Variants of a nanobody designed against S-adenosylmethionine tRNA ribosyltransferase

The starting design is a 126-residue nanobody (VHH) that sets its three CDR loops against a largely helical patch of S-adenosylmethionine tRNA ribosyltransferase from Pseudomonadota. All structures and binding outcomes here are computed predictions, not measurements.

Target sequence: MTALEPTDAQLREALLAKARARRPGTTFCPSEVARDLAADWRPLMEPLREVARELARAGQLRVTQKGEVLDTEATWRGPIRLSLA

Starting design: QVQLQESGGGLVQAGGSLRLSCAASGRSLRDYAVGWYRQAPGKEREFVATILLGFLFDYADSVKGRFTISRDNAKNTVYLQMNSLKPEDTAVYYCAAVLLSGAYRKSRDEEAWAYWGQGTQVTVSS

Structure prediction before any mutation:
Amino acid sequence: MTALEPTDAQLREALLAKARARRPGTTFCPSEVARDLAADWRPLMEPLREVARELARAGQLRVTQKGEVLDTEATWRGPIRLSLA
Amino acid sequence: QVQLQESGGGLVQAGGSLRLSCAASGRSLRDYAVGWYRQAPGKEREFVATILLGFLFDYADSVKGRFTISRDNAKNTVYLQMNSLKPEDTAVYYCAAVLLSGAYRKSRDEEAWAYWGQGTQVTVSS
Repeated sequence: MTALEPTDAQLREALLAKARARRPGTTFCPSEVARDLAADWRPLMEPLREVARELARAGQLRVTQKGEVLDTEATWRGPIRLSLA
Repeated sequence: QVQLQESGGGLVQAGGSLRLSCAASGRSLRDYAVGWYRQAPGKEREFVATILLGFLFDYADSVKGRFTISRDNAKNTVYLQMNSLKPEDTAVYYCAAVLLSGAYRKSRDEEAWAYWGQGTQVTVSS
């Protein structure tokens, strides 16, 4: 199942659906969502990270790296983990 | 936990249409992948269609262009619009759901689904 190029709204819904479905206290990687959306999923990674930043600014997601909550205004380097805020 | 109940089945002449409903209680279907399967007498249950996130769809080749899956979150219900029905579409139709908690893998295997409805009969006469 391959979506056409997902809109920002579709990316937000996908991230929030995954976050709501996860057991409390667990995290997921944006790549899990990218793989749900497309077979050729790697091009979705940058858009998903930026939508995750927007959701974190809005207080809807928590973004962590190595257990630490990331500053939504900083440059994020390396893998991130997401959970419901 | 989610409970699923199908409705909308019945008897229809070939070329006709039916809309099946899969109503859920217990939890919002927005957090689930939802699919339709069917089982004809003497045959194994087969994949018909899936919907993920309200915008990702998969269909069995035998129903593409004739059947449409959709979701209404306000009614917590998934629909299967069946047009241009053929006698070969005669079966008991089941809806199924699985939580989107892990990495979703598109799967047509029955084992992928955690919850199932009781089924609704569709009979297409020639």

Numbering is sequential along each chain. In CDR1, R27, R30 and D31 gather around target R20, with D31 forming a salt bridge. In CDR2, L53, F55 and L56 cover target M1, A3, Q10, A14 and L37, while framework R71 pairs with target E13. CDR3 makes backbone hydrogen bonds to target K18, R22 and D36. Each mutant is built from and compared with the reference, the best design so far.

1. The binder changes from L to K at position 100 and G to K at position 102. Predicted affinity falls sharply, and the starting design remains the reference. Both original residues hydrogen-bond through the backbone to target K18, whereas the mutant cannot be placed reliably. Added positive charge near target K18 and R22 may be repulsive, though neither mutation is tested alone.

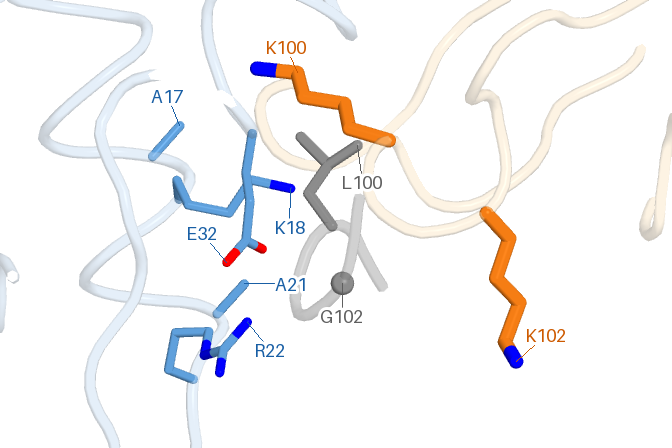
L to K at 100 and G to K at 102 near target K18 and R22, with old side chains gray, new ones orange and target residues blue. Dashes in these pictures mark polar contacts in a single prediction; the discussion ignores those that don't recur across predictions.

2. With L to I at position 52 and A to E at position 103, the mutant comes out ahead in the prediction and becomes the reference. Binder L52 grazes target D36, and I52 has no lasting contact. E103 rests against target E32, which alanine only brushes, but this brings like charges together, and binder Y104 loses its backbone hydrogen bond to target D36. The contacts do not readily explain the gain.

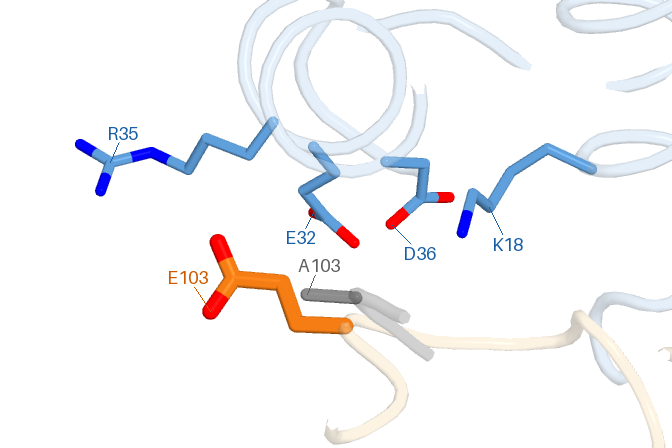
A to E at 103 with target K18, E32, R35 and D36.

3. The mutations are G to S at position 54, L to K at position 56 and S to G at position 101. Predicted affinity rises, and all three carry forward. Where glycine has no stable contact, S54 hydrogen-bonds to target E13 through backbone and side chain. K56 keeps target L37 but gives up T2 and A3, and G101 keeps the backbone bond to target R22 while leaving A21. A hydroxyl suits a carboxylate, so S54 is a plausible contributor, but its effect is not isolated.

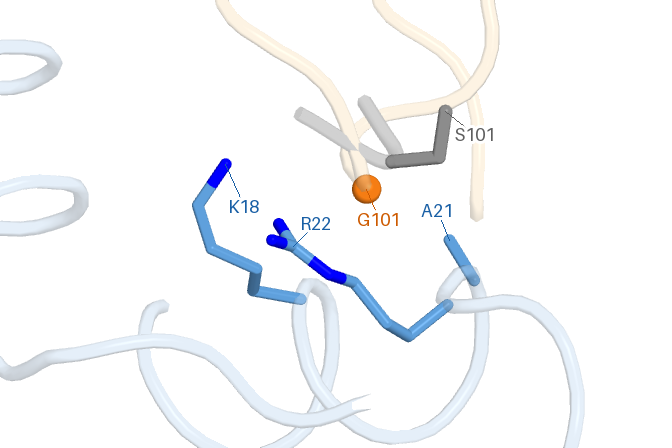
S to G at 101 with target K18, A21 and R22.

4. This mutant combines R to T at position 30, L to F at position 53 and F to W at position 55, and it comes out far behind in the prediction. T30 removes a like-charge pairing with target R20, but also most of the packing there. F53 adds target A17 and L37 to its contacts, and W55 trades target E13 for P6. Wider contact does not ensure a better fit, and the larger rings may crowd CDR2.

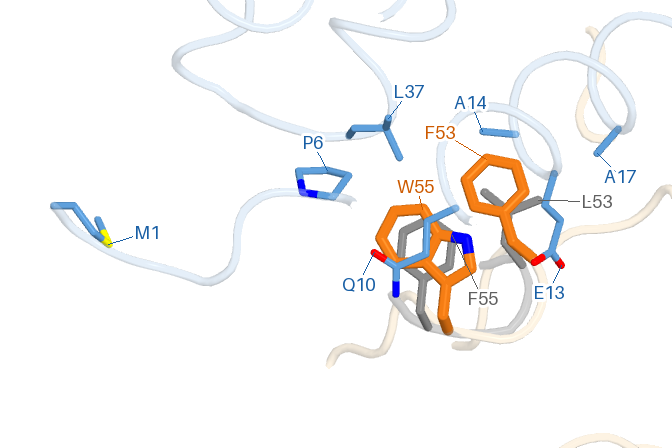
L to F at 53 and F to W at 55 with target P6, Q10, E13, A17 and L37.

5. When L to D at position 53 accompanies L to Y at position 100, predicted affinity falls steeply. In the reference, L53 lies against target E13 and A14, and L100 has a backbone bond to target K18. The mutant has no dependable binding mode. Aspartate would put a negative charge beside target E13 in place of nonpolar packing, a likely penalty, although the tyrosine may contribute.

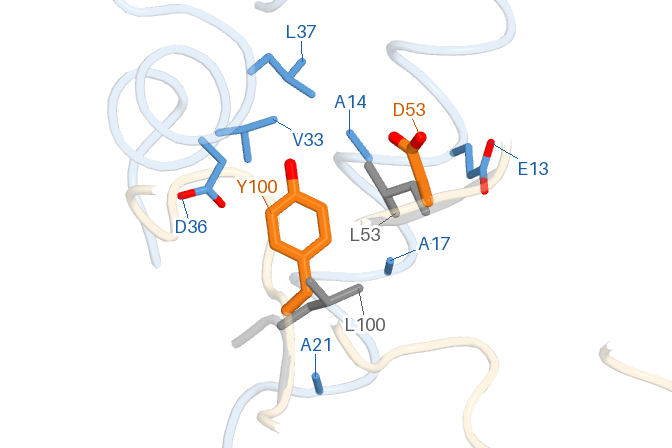
L to D at 53 and L to Y at 100, laid onto the reference pose near target E13, A14, A17 and D36.

6. F to H at position 55, K to W at position 56 and G to E at position 101 together leave the mutant far behind in the prediction. No reliable complex emerges to compare with the packing of F55 on target Q10, E13 and L37, that of K56 on target L37, or the backbone bond of G101 to target R22. A more polar ring, added bulk or lost glycine flexibility could each be responsible.

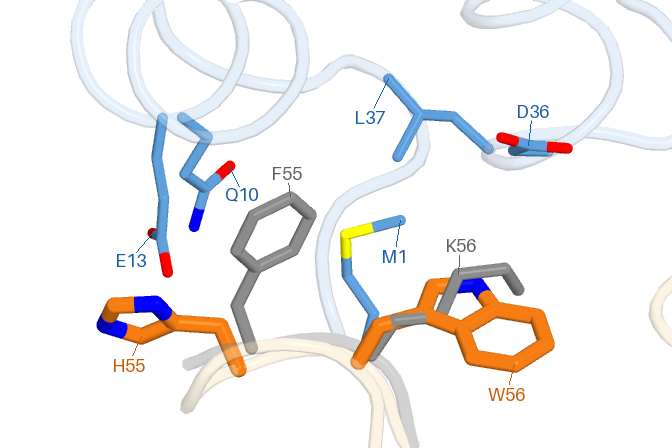
F to H at 55 and K to W at 56, laid onto the reference pose near target M1, Q10 and L37.

7. The single mutation is K to M at position 56. Predicted affinity rises, and this mutant becomes the reference. M56 retains the contact with target L37 and adds target M1, suggesting that a flexible, uncharged chain suits these hydrophobic neighbors better than lysine. In CDR3, L100 gains packing against target A17, while binder R105 settles on target A38 and A39 and is no longer close to the like-charged R35.

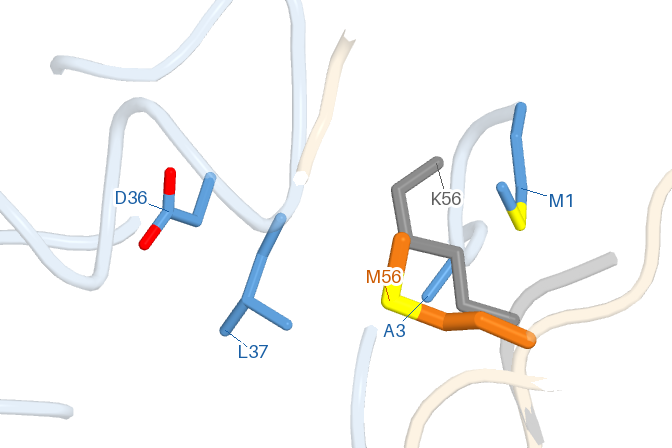
K to M at 56 with target M1, A3, D36 and L37.

8. With D to Y at position 58, the mutant comes out behind in the prediction. Neither residue holds a persistent contact with the target, yet binder L100 loses target A17 and binder R105 loses target A38 and A39. The effect appears indirect, perhaps arising from how the loops are arranged.

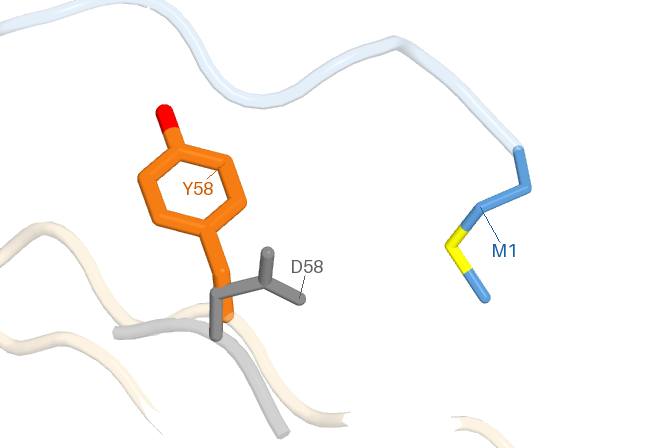
D to Y at 58 with target M1.

9. S to A at position 54 is paired with Y to F at position 104, and predicted affinity falls by a wide margin. Each mutation removes a hydroxyl. A54 loses the hydrogen bonding to target E13 and only skims it, while F104 loses the packing and backbone bond at target D36. CDR3 contacts with target A17 and A39 also disappear. A looser hold on either acidic residue could account for the drop.

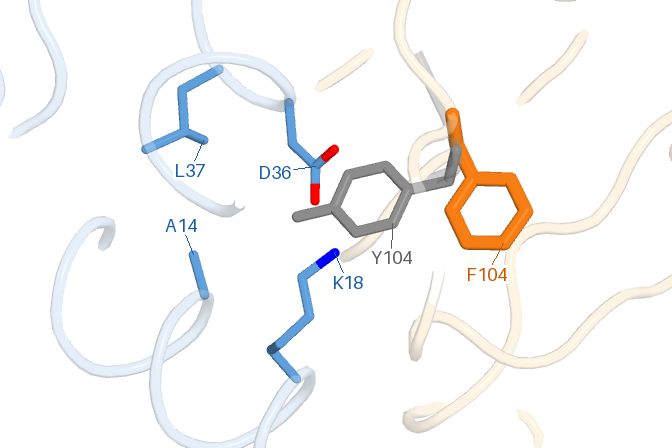
Y to F at 104 with target A14, K18, D36 and L37.

10. The mutant carrying D to W at position 58 and L to I at position 99 comes out far behind in the prediction. Position 58 still does not engage the target, and I99 meets target A21 as leucine does. However, binder L100 loses target A17 and its backbone bond to K18, and binder R105 leaves target D36. Either an aromatic at 58, as in mutant 8, or branching near the backbone at 99 may disturb CDR3.

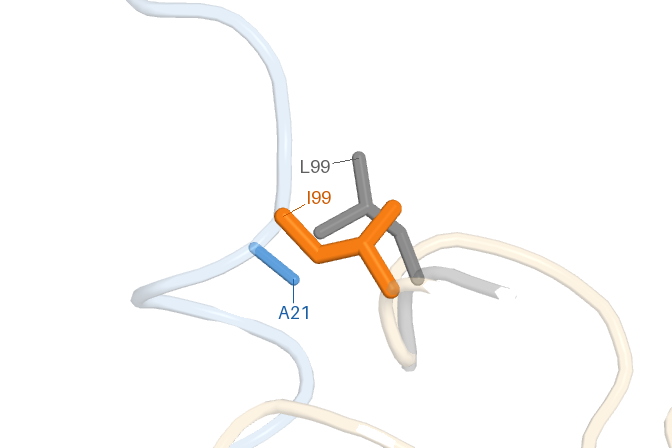
L to I at 99 with target A21.

11. After R to K at position 105, predicted affinity falls. Arginine lies across target D36, A38 and A39, whereas lysine finds no consistent partner. Binder L100 also loses target A17, and binder Y104 its backbone bond to target D36. Because charge is conserved, the reach and flat guanidinium group of arginine probably make the difference.

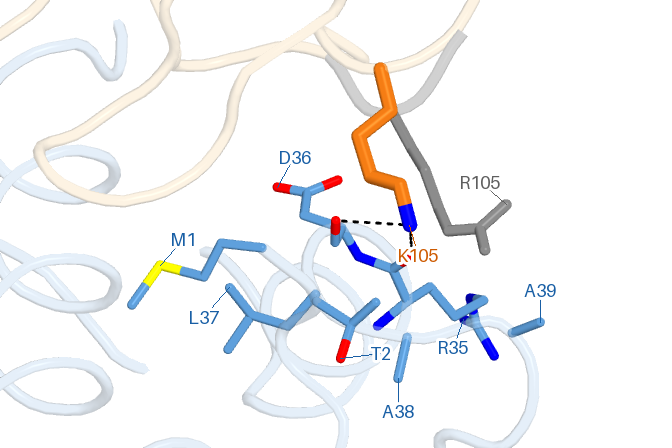
R to K at 105 with target R35, D36, A38 and A39.

12. I to L at position 52 and S to A at position 54 put the mutant far behind in the prediction. L52 gains packing on target D36, but binder Y104 loses its backbone bond to that residue, and binder R105 leaves target D36 and A38. A54 again gives up hydrogen bonding to target E13. The large loss shared with mutant 9 suggests a role for the serine hydroxyl, although alanine is never tested alone.

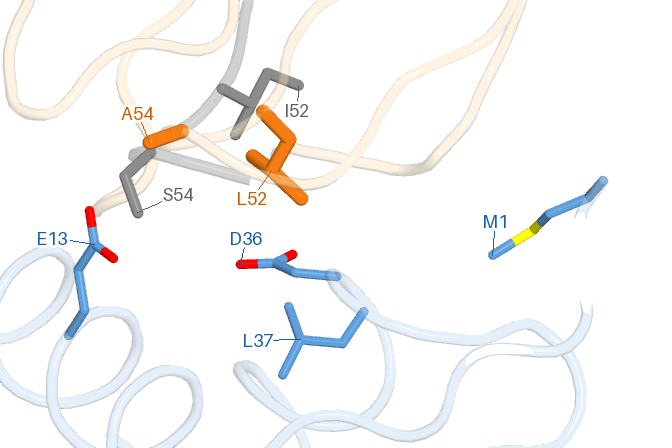
I to L at 52 and S to A at 54 with target E13, D36 and L37.

13. The mutations are S to K at position 54 and L to F at position 100. Predicted affinity falls sharply. K54 touches target E13 without the hydrogen bonds of serine, despite its complementary charge. F100 meets target A14 and D36 in place of A17 and K18. The binder shifts, its D31 reaching target A17 while G101, G102 and Y104 lose their backbone bonds to the target. The larger side chains seem incompatible with the earlier seating.

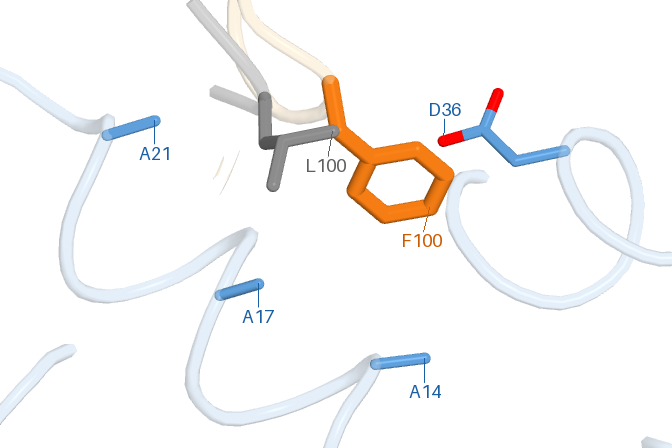
L to F at 100 with target A14, A17, A21 and D36.

14. With F to S at position 55 alone, the mutant comes out far behind in the prediction. The phenyl ring spans target Q10, E13 and L37, and with serine the binder has no well-defined placement. This isolated mutation suggests that the ring is an anchor whose broad nonpolar surface a small polar residue cannot replace.

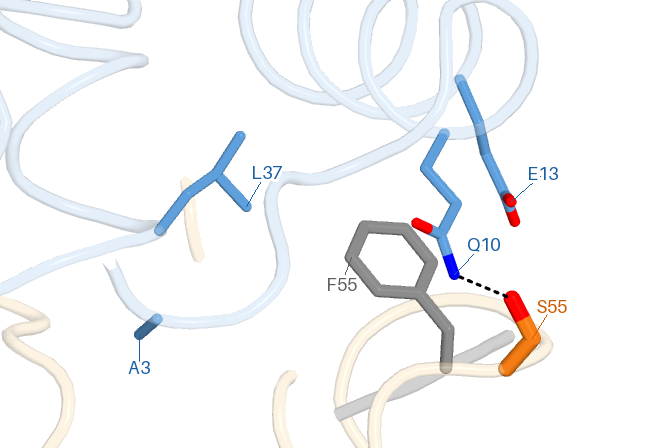
F to S at 55 with target A3, Q10, E13 and L37.

15. CDR3 receives L to Y at position 100, G to A at position 101 and G to S at position 102, and predicted affinity falls. Y100 keeps target A17 and hydrogen-bonds to D36, and A101 leans on target K18. However, the backbone bonds to target K18 and R22 vanish, binder L99 leaves target A21, and binder Y104 leaves target D36. The new side-chain contacts apparently do not make up for the lost backbone fit.

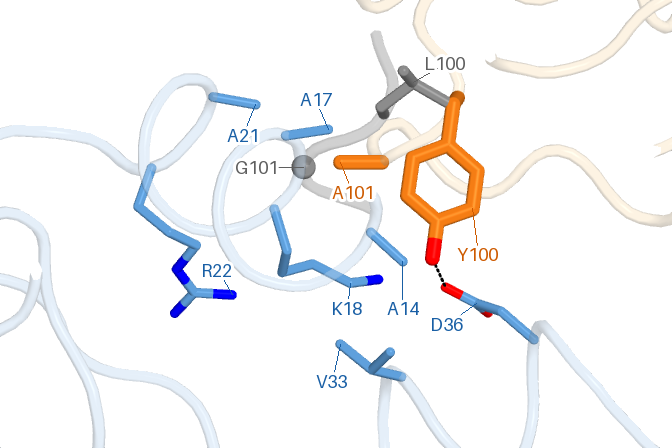
L to Y at 100 and G to A at 101 with target A17, K18, R22 and D36.

16. Combining I to P at position 52 with L to R at position 99 leaves the mutant far behind in the prediction. In the reference, I52 has no regular target contact and L99 rests on target A21. The mutant yields no trustworthy arrangement. Proline may distort CDR2, or arginine may be poorly matched to the small nonpolar target residue.

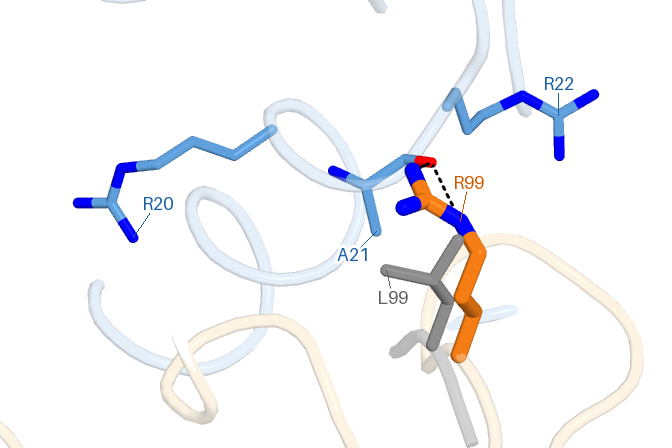
L to R at 99 with target R20, A21 and R22.

The best design is mutant 7, which is far ahead of the start in predicted affinity and has a confidently modelled interface. It differs from the start by I52, S54, M56, G101 and E103.

Final design: QVQLQESGGGLVQAGGSLRLSCAASGRSLRDYAVGWYRQAPGKEREFVATIILSFMFDYADSVKGRFTISRDNAKNTVYLQMNSLKPEDTAVYYCAAVLLGGEYRKSRDEEAWAYWGQGTQVTVSS

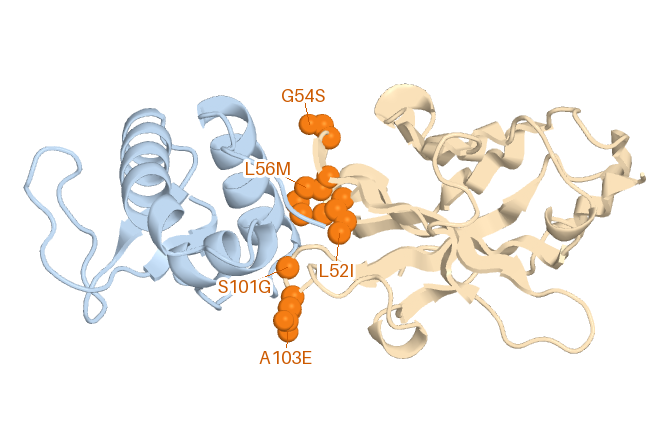
The final complex, with the target pale blue, the binder pale orange and side chains that differ from the start as orange spheres.

The predictions favor a binder whose CDR2 combines nonpolar packing with a small hydrogen-bond donor: L53 on target E13 and A14, S54 bonded to target E13, F55 across target Q10, E13 and L37, and M56 against target M1 and L37. In CDR3, they favor leucines at 99 and 100 over target A21 and A17, glycines at 101 and 102 for backbone bonding to target R22 and K18, and Y104 and R105 around target D36. CDR1 retains the salt bridge from D31 to target R20. Single mutations support F55, M56, R105 and the noncontacting D58, while the other preferences rest on combined mutations or contacts alone.

The predictions disfavor serine at binder position 55, tyrosine at 58 and lysine at 105, and prefer methionine to lysine at 56. With less certainty, they argue against removing the hydroxyl at 54, placing charge at 53, 99, 100 or 102, and enlarging the side chains at 53, 55 or 100 to 102.